# Reading a minibinder's interface with RimI, mutant by mutant

The target is the ribosomal protein S18 acetylase RimI from Bacillus.

Target sequence: MIRKLSPSSIEEATKILEVQIPAYKIEAQYLENNSIPRLYDTITDIQNCNEVFYGYFIDDTLAGFISFLNEDDVVDIHRLVVSPTYFHRGIATALLQHLFQLHEETTNYIVQTGKKNAPAISLYKKYNFIETKEIPLPDGLVLVQLTKLK

Starting minibinder: MSESERHLQAYLARLYQLLLERYEREFRAANGGELSAEDRREIERLASRDLRFLAKEMRRAFD

In silico complex, binder last:
């Protein structure tokens, strides 16, 4: 079941971090980069980020979540995170589809991720995101921007 | 400052240094090895511009 989360709540921010930290450790391995800022988020960082969160629940357990900002007519996806315990159950797909249902069909979406995060890129491309730029960092990390346009 | 922000700032400082070194190499290659005061100002401008852009992208890119 997917529902809106309250990141200002200590209880819900704690659940978010319990999912986020293990998942981003795996992403850091894909990217070969342990400087990913979200590995180091605290409860206060979640409470203050101003992002909108929706969570996928299995019973009372948060299994994954998506977060985004609305900027004009563009939805900027900031987080799409699934607990490693719940991989391969279509949770990321369900969260993306829910995000699309929340918005008008004319809405544009943007997301950025590491180029070596092939699973995430494949998922976004399945839903008609296209790679619109690469952003190479001077230490060898490459970020990619993907965009879904009406 | 949060622990997350402190780690990000340390990473960005390392990236800034790499950007400076890269631009210095490019300017020296173009100018036969010497850097004027104007060249150094331009190198810092370019490295700072790139760092601001990368910092924004880093904050967005982790999913």
């Amino acid at each position: 079941m997917i529902r809106k989360l309250s990141p200002s709540s200590i209880e819900e921010a704690t659940k978010i971090l319990e999912v986020q930290i293990p998942a981003y450790k795996i992403e850091a391995q894909y990217l070969e980069n342990n400087s990913i800022p979200r590995l180091y988020d605290t409860i206060t960082d979640i409470q203050n980020c101003n992002e909108v969160f929706y969570g996928y629940f299995i019973d009372d357990t948060l299994a994954g979540f998506i977060s985004f900002l609305n900027e004009d007519d563009v939805v900027d996806i900031h987080r799409l995170v699934v607990s490693p315990t719940y991989f391969h159950r279509g949770i990321a797909t369900a969260l993306l589809q829910h995000l699309f249902q929340l918005h008008e069909e004319t809405t544009n979406y943007i997301v950025q991720t590491g180029k070596k995060n092939a699973p995430a890129i494949s998922l976004y491309k399945k839903y008609n995101f296209i790679e619109t730029k690469e952003i190479p960092l001077p230490d060898g990390l490459v970020l990619v921007q993907l965009t879904k346009l009406k | 400052m949060s622990e997350s922000e402190r780690h990000l700032q340390a990473y960005l400082a390392r990236l800034y240094q790499l950007l400076l070194e890269r631009y210095e190499r490019e300017f020296r290659a173009a100018n036969g090895g010497e850097l004027s005061a104007e060249d150094r100002r331009e190198i810092e401008r370019l490295a700072s511009r790139d760092l601001r852009f990368l910092a924004k992208e880093m904050r967005r890119a982790f999913d």

Every structure and binding effect described here is computed rather than measured.

## 1. E57V and R60E

The double change E57V and R60E is predicted to bind worse than the starting design. Both sit in the binder's second helix, where Glu57 hydrogen-bonds to target Gln112 and rests on Ile135, while Arg60 forms a salt bridge with target Asp76 and leans on Gln112. The mutant cannot be placed reliably. A glutamate facing Asp76 would plausibly be repelled, but this mutant alone cannot separate the two changes.

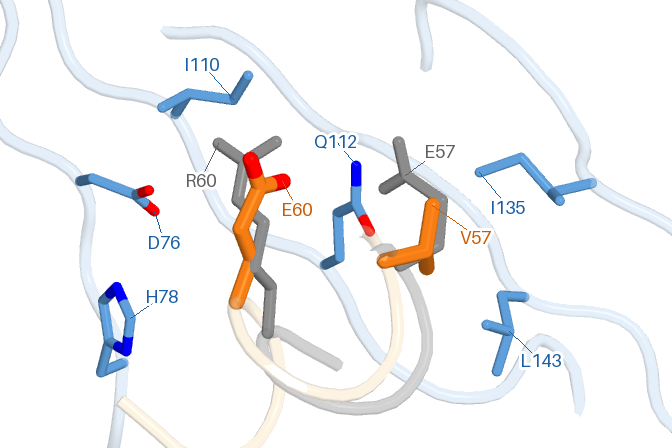
R60E and E57V laid onto the earlier pose, with old side chains gray, new ones orange, and target residues including Asp76, Gln112 and Ile135 blue. Dashes in these pictures mark polar contacts in a single prediction; the discussion ignores those that don't recur across predictions.

## 2. A61G

A61G is expected to hurt. Ala61, in the binder's C-terminal tail, nestles against target Gln112 and Leu143. Glycine removes the methyl group and frees the backbone. Either could matter, though the mutant yields no dependable complex to check.

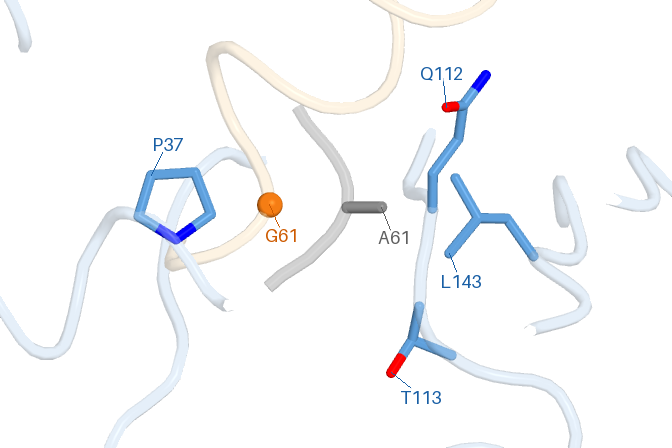
A61G laid onto the earlier pose, beside target Pro37, Gln112, Thr113 and Leu143.

## 3. M58Q

M58Q is predicted to impair binding. Met58, in the binder's second helix, lies against target Pro37 and Leu137, both nonpolar. Glutamine has a similar reach but ends in an amide that needs hydrogen-bond partners, probably a poor match for this greasy patch. Where the mutant sits is uncertain.

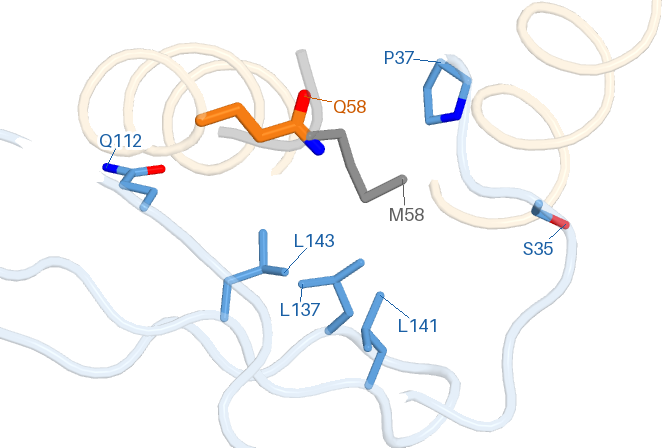
M58Q overlaid on the earlier pose, near target Pro37, Leu137, Leu141 and Leu143.

## 4. F53H

F53H is predicted to be harmless but no improvement, so the starting design remains the running best. Phe53 in the second helix covers target Ile135, whereas histidine finds no lasting partner. Binder Leu15 also loses touch with target Leu137, and binder Phe62 with target Leu31. The level result suggests that these contacts are dispensable here.

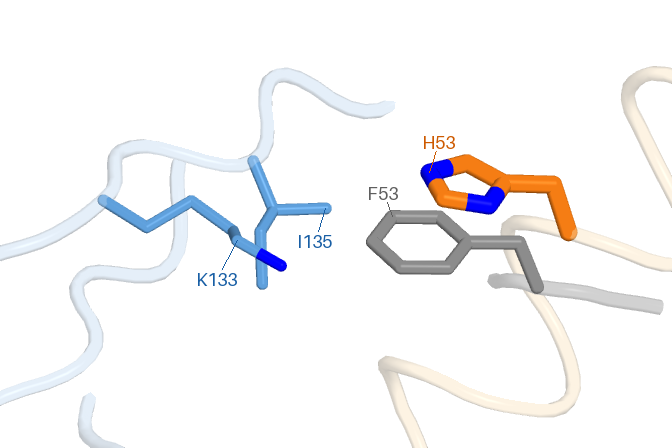
F53H with target Lys133 and Ile135.

## 5. R14L

R14L is inferior by the score. Arg14, on the binder's first helix, hydrogen-bonds to target Ser35, which a leucine side chain cannot do. Losing that bond is a reasonable explanation, although the mutant's position on the target is unresolved.

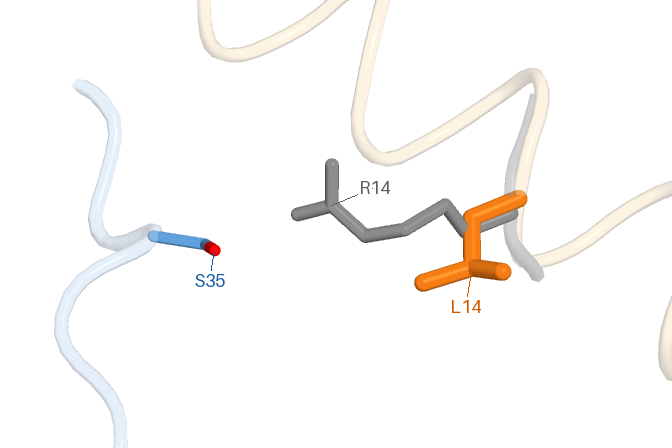
R14L laid onto the earlier pose, next to target Ser35.

## 6. S4F

The S4F mutant is predicted to bind worse. Near the start of the first helix, Ser4 hydrogen-bonds to target Asp41 and the backbone of Pro37, and lies against target Tyr40, with a hydrogen bond joining their backbones. No trustworthy pose emerges with phenylalanine. Its ring lacks serine's hydroxyl and may be too bulky for this polar niche.

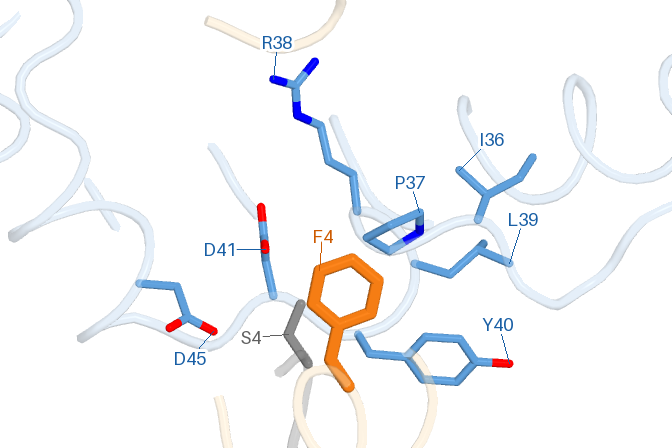
S4F overlaid on the earlier pose, among target Pro37, Tyr40, Asp41 and Asp45.

## 7. R60K

R60K is predicted to be harmful. Lysine keeps the positive charge that binder Arg60 offers target Asp76, yet the mutant has no well-defined placement. Charge alone seems insufficient: arginine's flat guanidinium group can engage both oxygens of a carboxylate, and may also fit better against target Gln112.

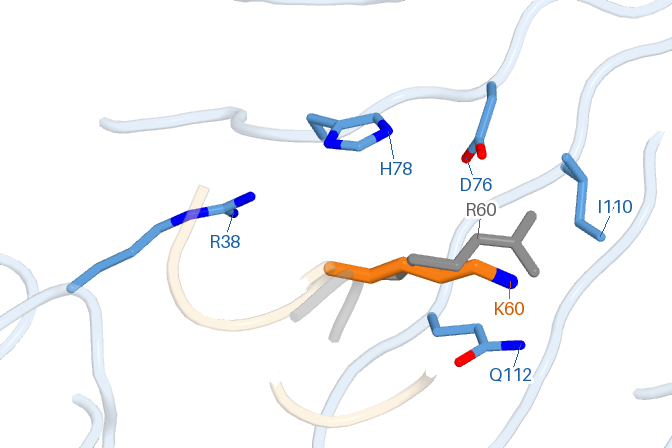
R60K laid onto the earlier pose, near target Asp76, His78 and Gln112.

## 8. E57V

E57V on its own is predicted to bind better, and becomes the running best. Valine gives up the glutamate's hydrogen bond to target Gln112 but stays against Ile135, suggesting that a compact nonpolar side chain suits this spot. Binder Ala61 meanwhile trades target Leu143 for Arg38, and binder Leu15 leaves target Leu137. The first mutant differs from this one only by R60E, which now stands out as its damaging change.

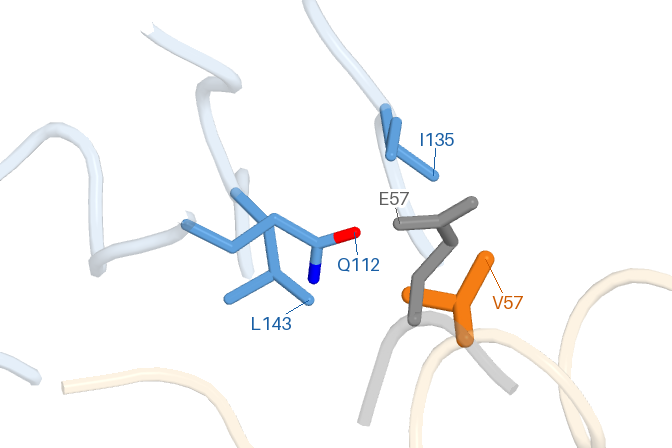
E57V with target Gln112, Ile135 and Leu143.

## 9. L54N

Added to the E57V design, L54N is expected to hurt badly. Leu54, in the second helix, presses against target Leu137 and Pro138. Asparagine is similarly branched but polar, and the mutant cannot be positioned with confidence. The likely cost is the loss of hydrophobic cover for those target residues.

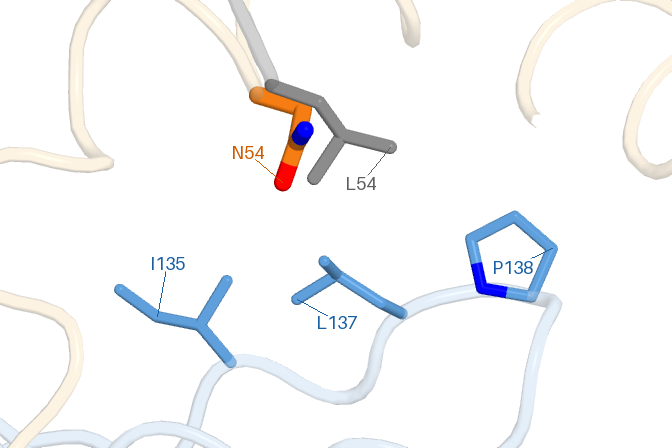
L54N overlaid on the earlier pose, by target Ile135, Leu137 and Pro138.

## 10. R60Q

R60Q is predicted to impair binding. In the running best, Arg60 makes its salt bridge to target Asp76, both touches and hydrogen-bonds to Gln112, and bonds to His78 through its own backbone. Neutral glutamine cannot form the bridge, and its contacts are uncertain. With glutamate and lysine also falling short, the position appears to need both arginine's charge and its shape.

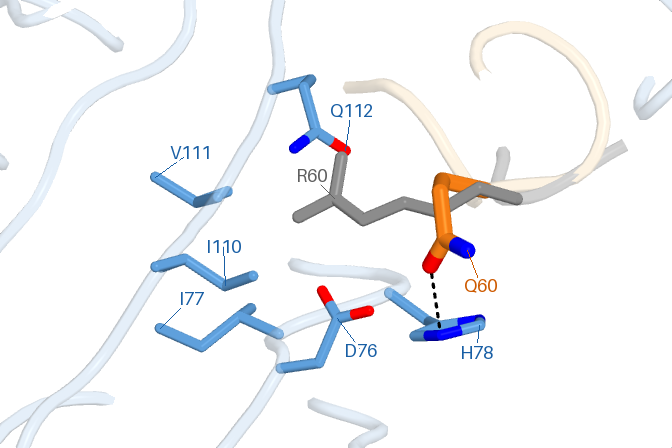
R60Q with target Asp76, Ile77, His78 and Gln112.

## 11. L8I

By the score, L8I is inferior to the running best. Leu8 in the first helix only grazes target Pro37, and isoleucine makes fuller contact, while binder Ala61 loses target Arg38. These contacts do not clearly explain the decline. One possibility is that isoleucine, which branches close to the backbone, is less comfortable in this helix.

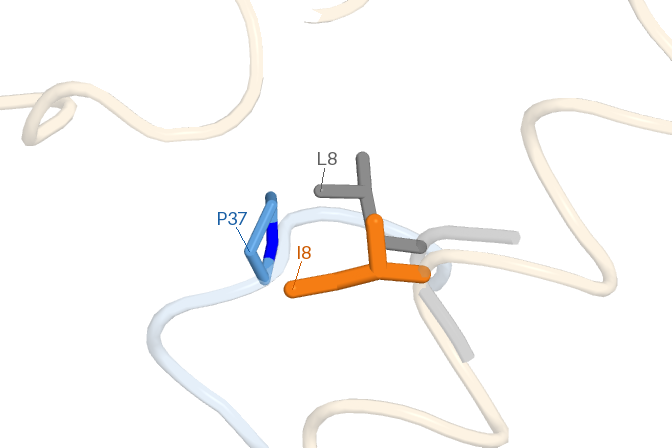
L8I beside target Pro37.

## 12. L15E

L15E is predicted to bind far worse. From the first helix, Leu15 rests on target Pro138 and Asp139. Glutamate would replace a nonpolar contact and bring a negative charge close to that aspartate. This double penalty is an inference, since the mutant gives no reliable bound structure.

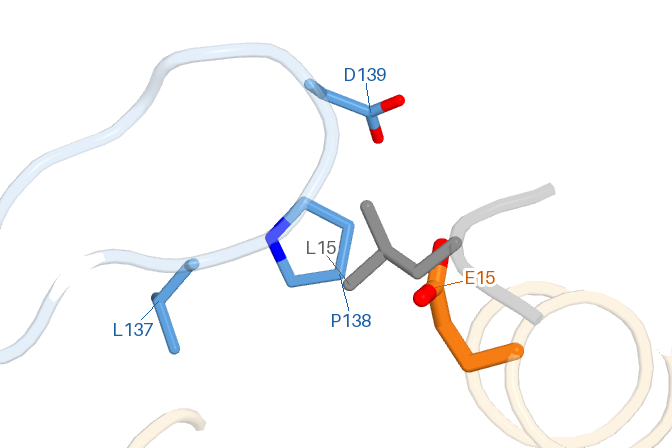
L15E with target Leu137, Pro138 and Asp139.

## 13. M58L

M58L is predicted to be helpful, and joins E57V in the running best. In the E57V design, Met58 contacts only target Pro37, while leucine reaches both Pro37 and Leu137. The gain comes despite a lost hydrogen bond between binder Ser2 and target Asp45. Together with M58Q, this suggests a nonpolar site that the branched, less flexible leucine fills more neatly.

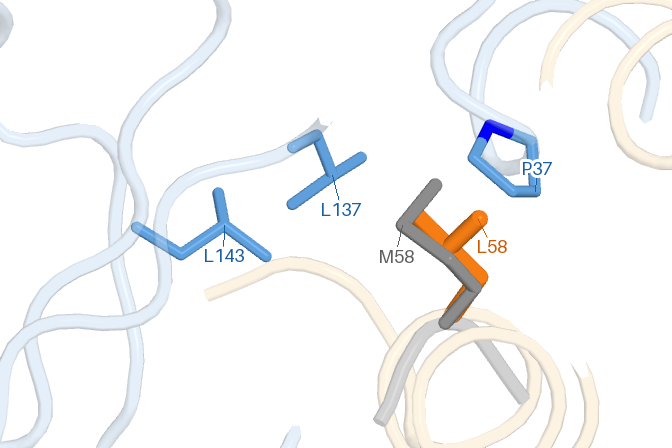
M58L with target Pro37, Leu137 and Leu143.

## 14. H7W

H7W is predicted to be very harmful. His7, in the first helix, lies on target Tyr40, and tryptophan spreads onto Ser35 and Pro37 as well. Binder Ser2 and Ser4 gain hydrogen bonds to target Asp45 and Asp41, respectively. However, binder Tyr11 loses its bond to target Asn33, and binder Ser4 and Arg60 lose their respective packing against target Tyr40 and Gln112. The large ring may nudge the rest of the interface out of line.

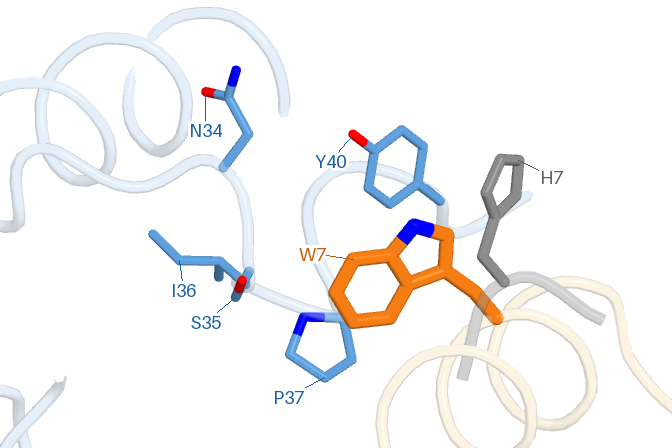
H7W with target Ser35, Pro37 and Tyr40.

## 15. A61G and D63Q

Together, A61G and D63Q are predicted to improve binding greatly, and both enter the running best. At the binder's tip, Asp63 uses only its backbone to bond with target Gln112 and Thr113. Gln63 keeps those bonds, adds side-chain hydrogen bonds to target Thr113 and the Leu80 backbone, and settles against Arg79, Leu80 and Tyr124.

Where binder Ala61 leans on target Arg38 and His78, Gly61 just brushes Arg38 and Gln112, and the backbone of binder Arg60 gains bonds to target Arg38 and His78. The new contacts make glutamine a tempting explanation, especially as A61G alone fares worse in the starting design. But D63Q is never tested alone, and glycine's flexibility may help it into place, so the credit belongs to the pair.

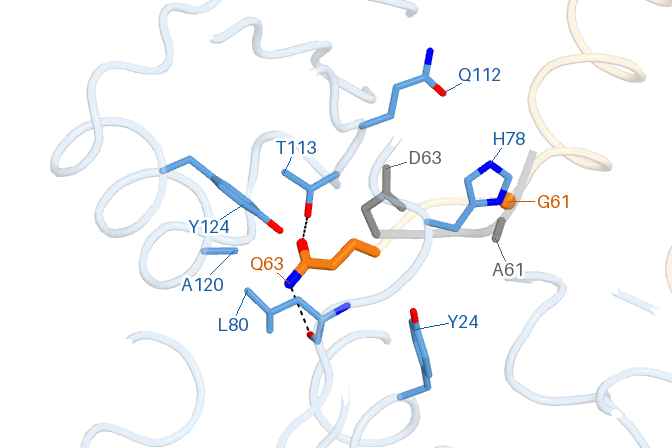
D63Q and A61G with target His78, Leu80, Gln112, Thr113 and Tyr124.

## 16. V57S

The V57S mutant is far inferior by the score. Serine gives up valine's contact with target Ile135 and instead bonds through its backbone to Gln112. Binder Tyr11 gains contact with target Leu137, and binder Gly61 a bond to target Gln112, but hydrogen bonds vanish from binder Ser4, Arg60 and Phe62 to target Asp45, Ile77 and Arg38, respectively. Valine outranks both glutamate and serine, consistent with a preference for nonpolar surface beside Ile135.

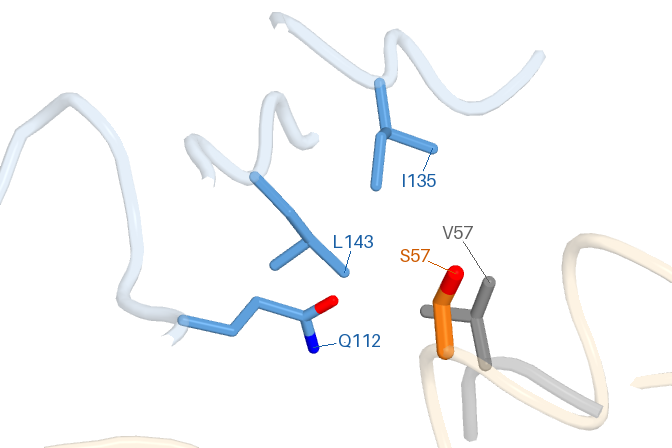
V57S with target Gln112, Ile135 and Leu143.

## 17. G61Q and F62K

Combining G61Q and F62K is expected to hurt severely. In the binder's tail, Phe62 sits among target Leu31, Ile36, Gln112, Thr113 and Leu143, its backbone bonded to Tyr24 and Arg38. Lysine only skims target Arg38, Glu51 and Arg79. Binder Gln61 makes firmer contacts than glycine, touching target Leu143 and bonding through its backbone to Arg38.

Elsewhere, binder Tyr11 gains target Leu137, but binder Leu58 leaves target Pro37, and binder Ser4 and Arg60 lose their bonds to target Asp45 and Ile77. Removing the ring from a largely hydrophobic pocket is a plausible cause, though neither change is tested separately.

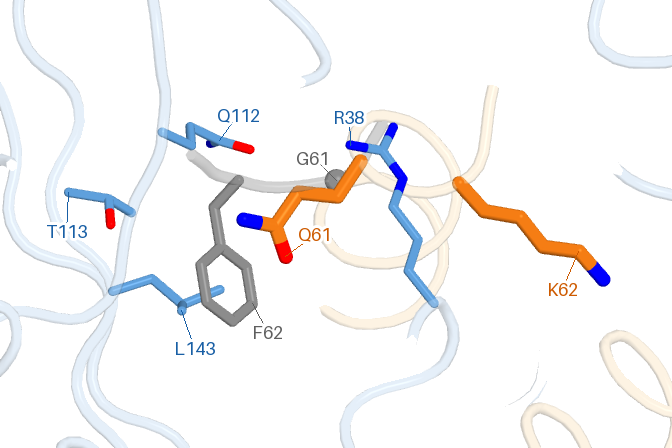
F62K and G61Q, with the old binder laid onto the new pose, near target Arg38, Gln112, Thr113 and Leu143.

## What RimI wants from a binder

The best design overall carries E57V, M58L, A61G and D63Q. It is predicted to bind far better than the start, and its interface is modelled with confidence.

Final sequence: MSESERHLQAYLARLYQLLLERYEREFRAANGGELSAEDRREIERLASRDLRFLAKVLRRGFQ

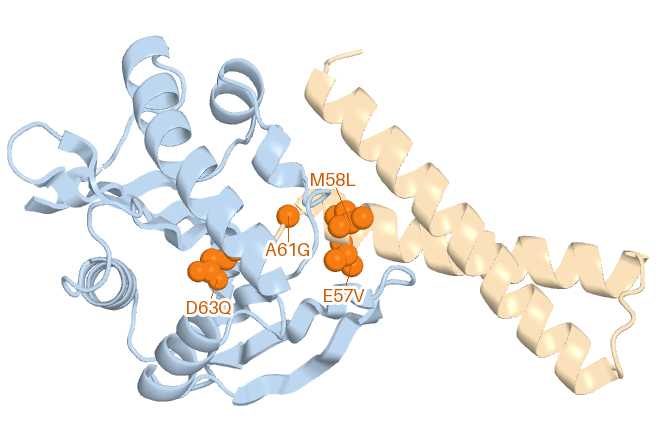
The whole final complex, with the target pale blue, the binder pale orange, and side chains that differ from the start as orange spheres.

The predictions favor a nonpolar face against target Pro37, Ile135, Leu137 and Pro138. On the binder, that means leucine at 15, 54 and 58 and valine at 57, with Leu18 and Leu19 adding contacts that go untested. Polar replacements at the four tested positions are all expected to hurt, most of them badly. Binder position 53 is more forgiving and accepts histidine.

At the binder's C-terminal end, the predictions favor arginine at 60, paired with target Asp76, over lysine, glutamine or glutamate. They also favor a tail of Gly61, Phe62 and Gln63: a flexible link, a ring tucked among target Leu31, Ile36 and Leu143, and a neutral amide bonded to target Leu80 and Thr113.

Along the binder's first helix, they favor keeping a small polar Ser4, along with His7, Leu8 and the hydrogen-bonding Arg14. The changes to avoid, by these predictions, are large aromatic rings at 4 or 7, polar groups in the heart of the nonpolar face, and replacing Arg60 or the Gly61 and Phe62 pair.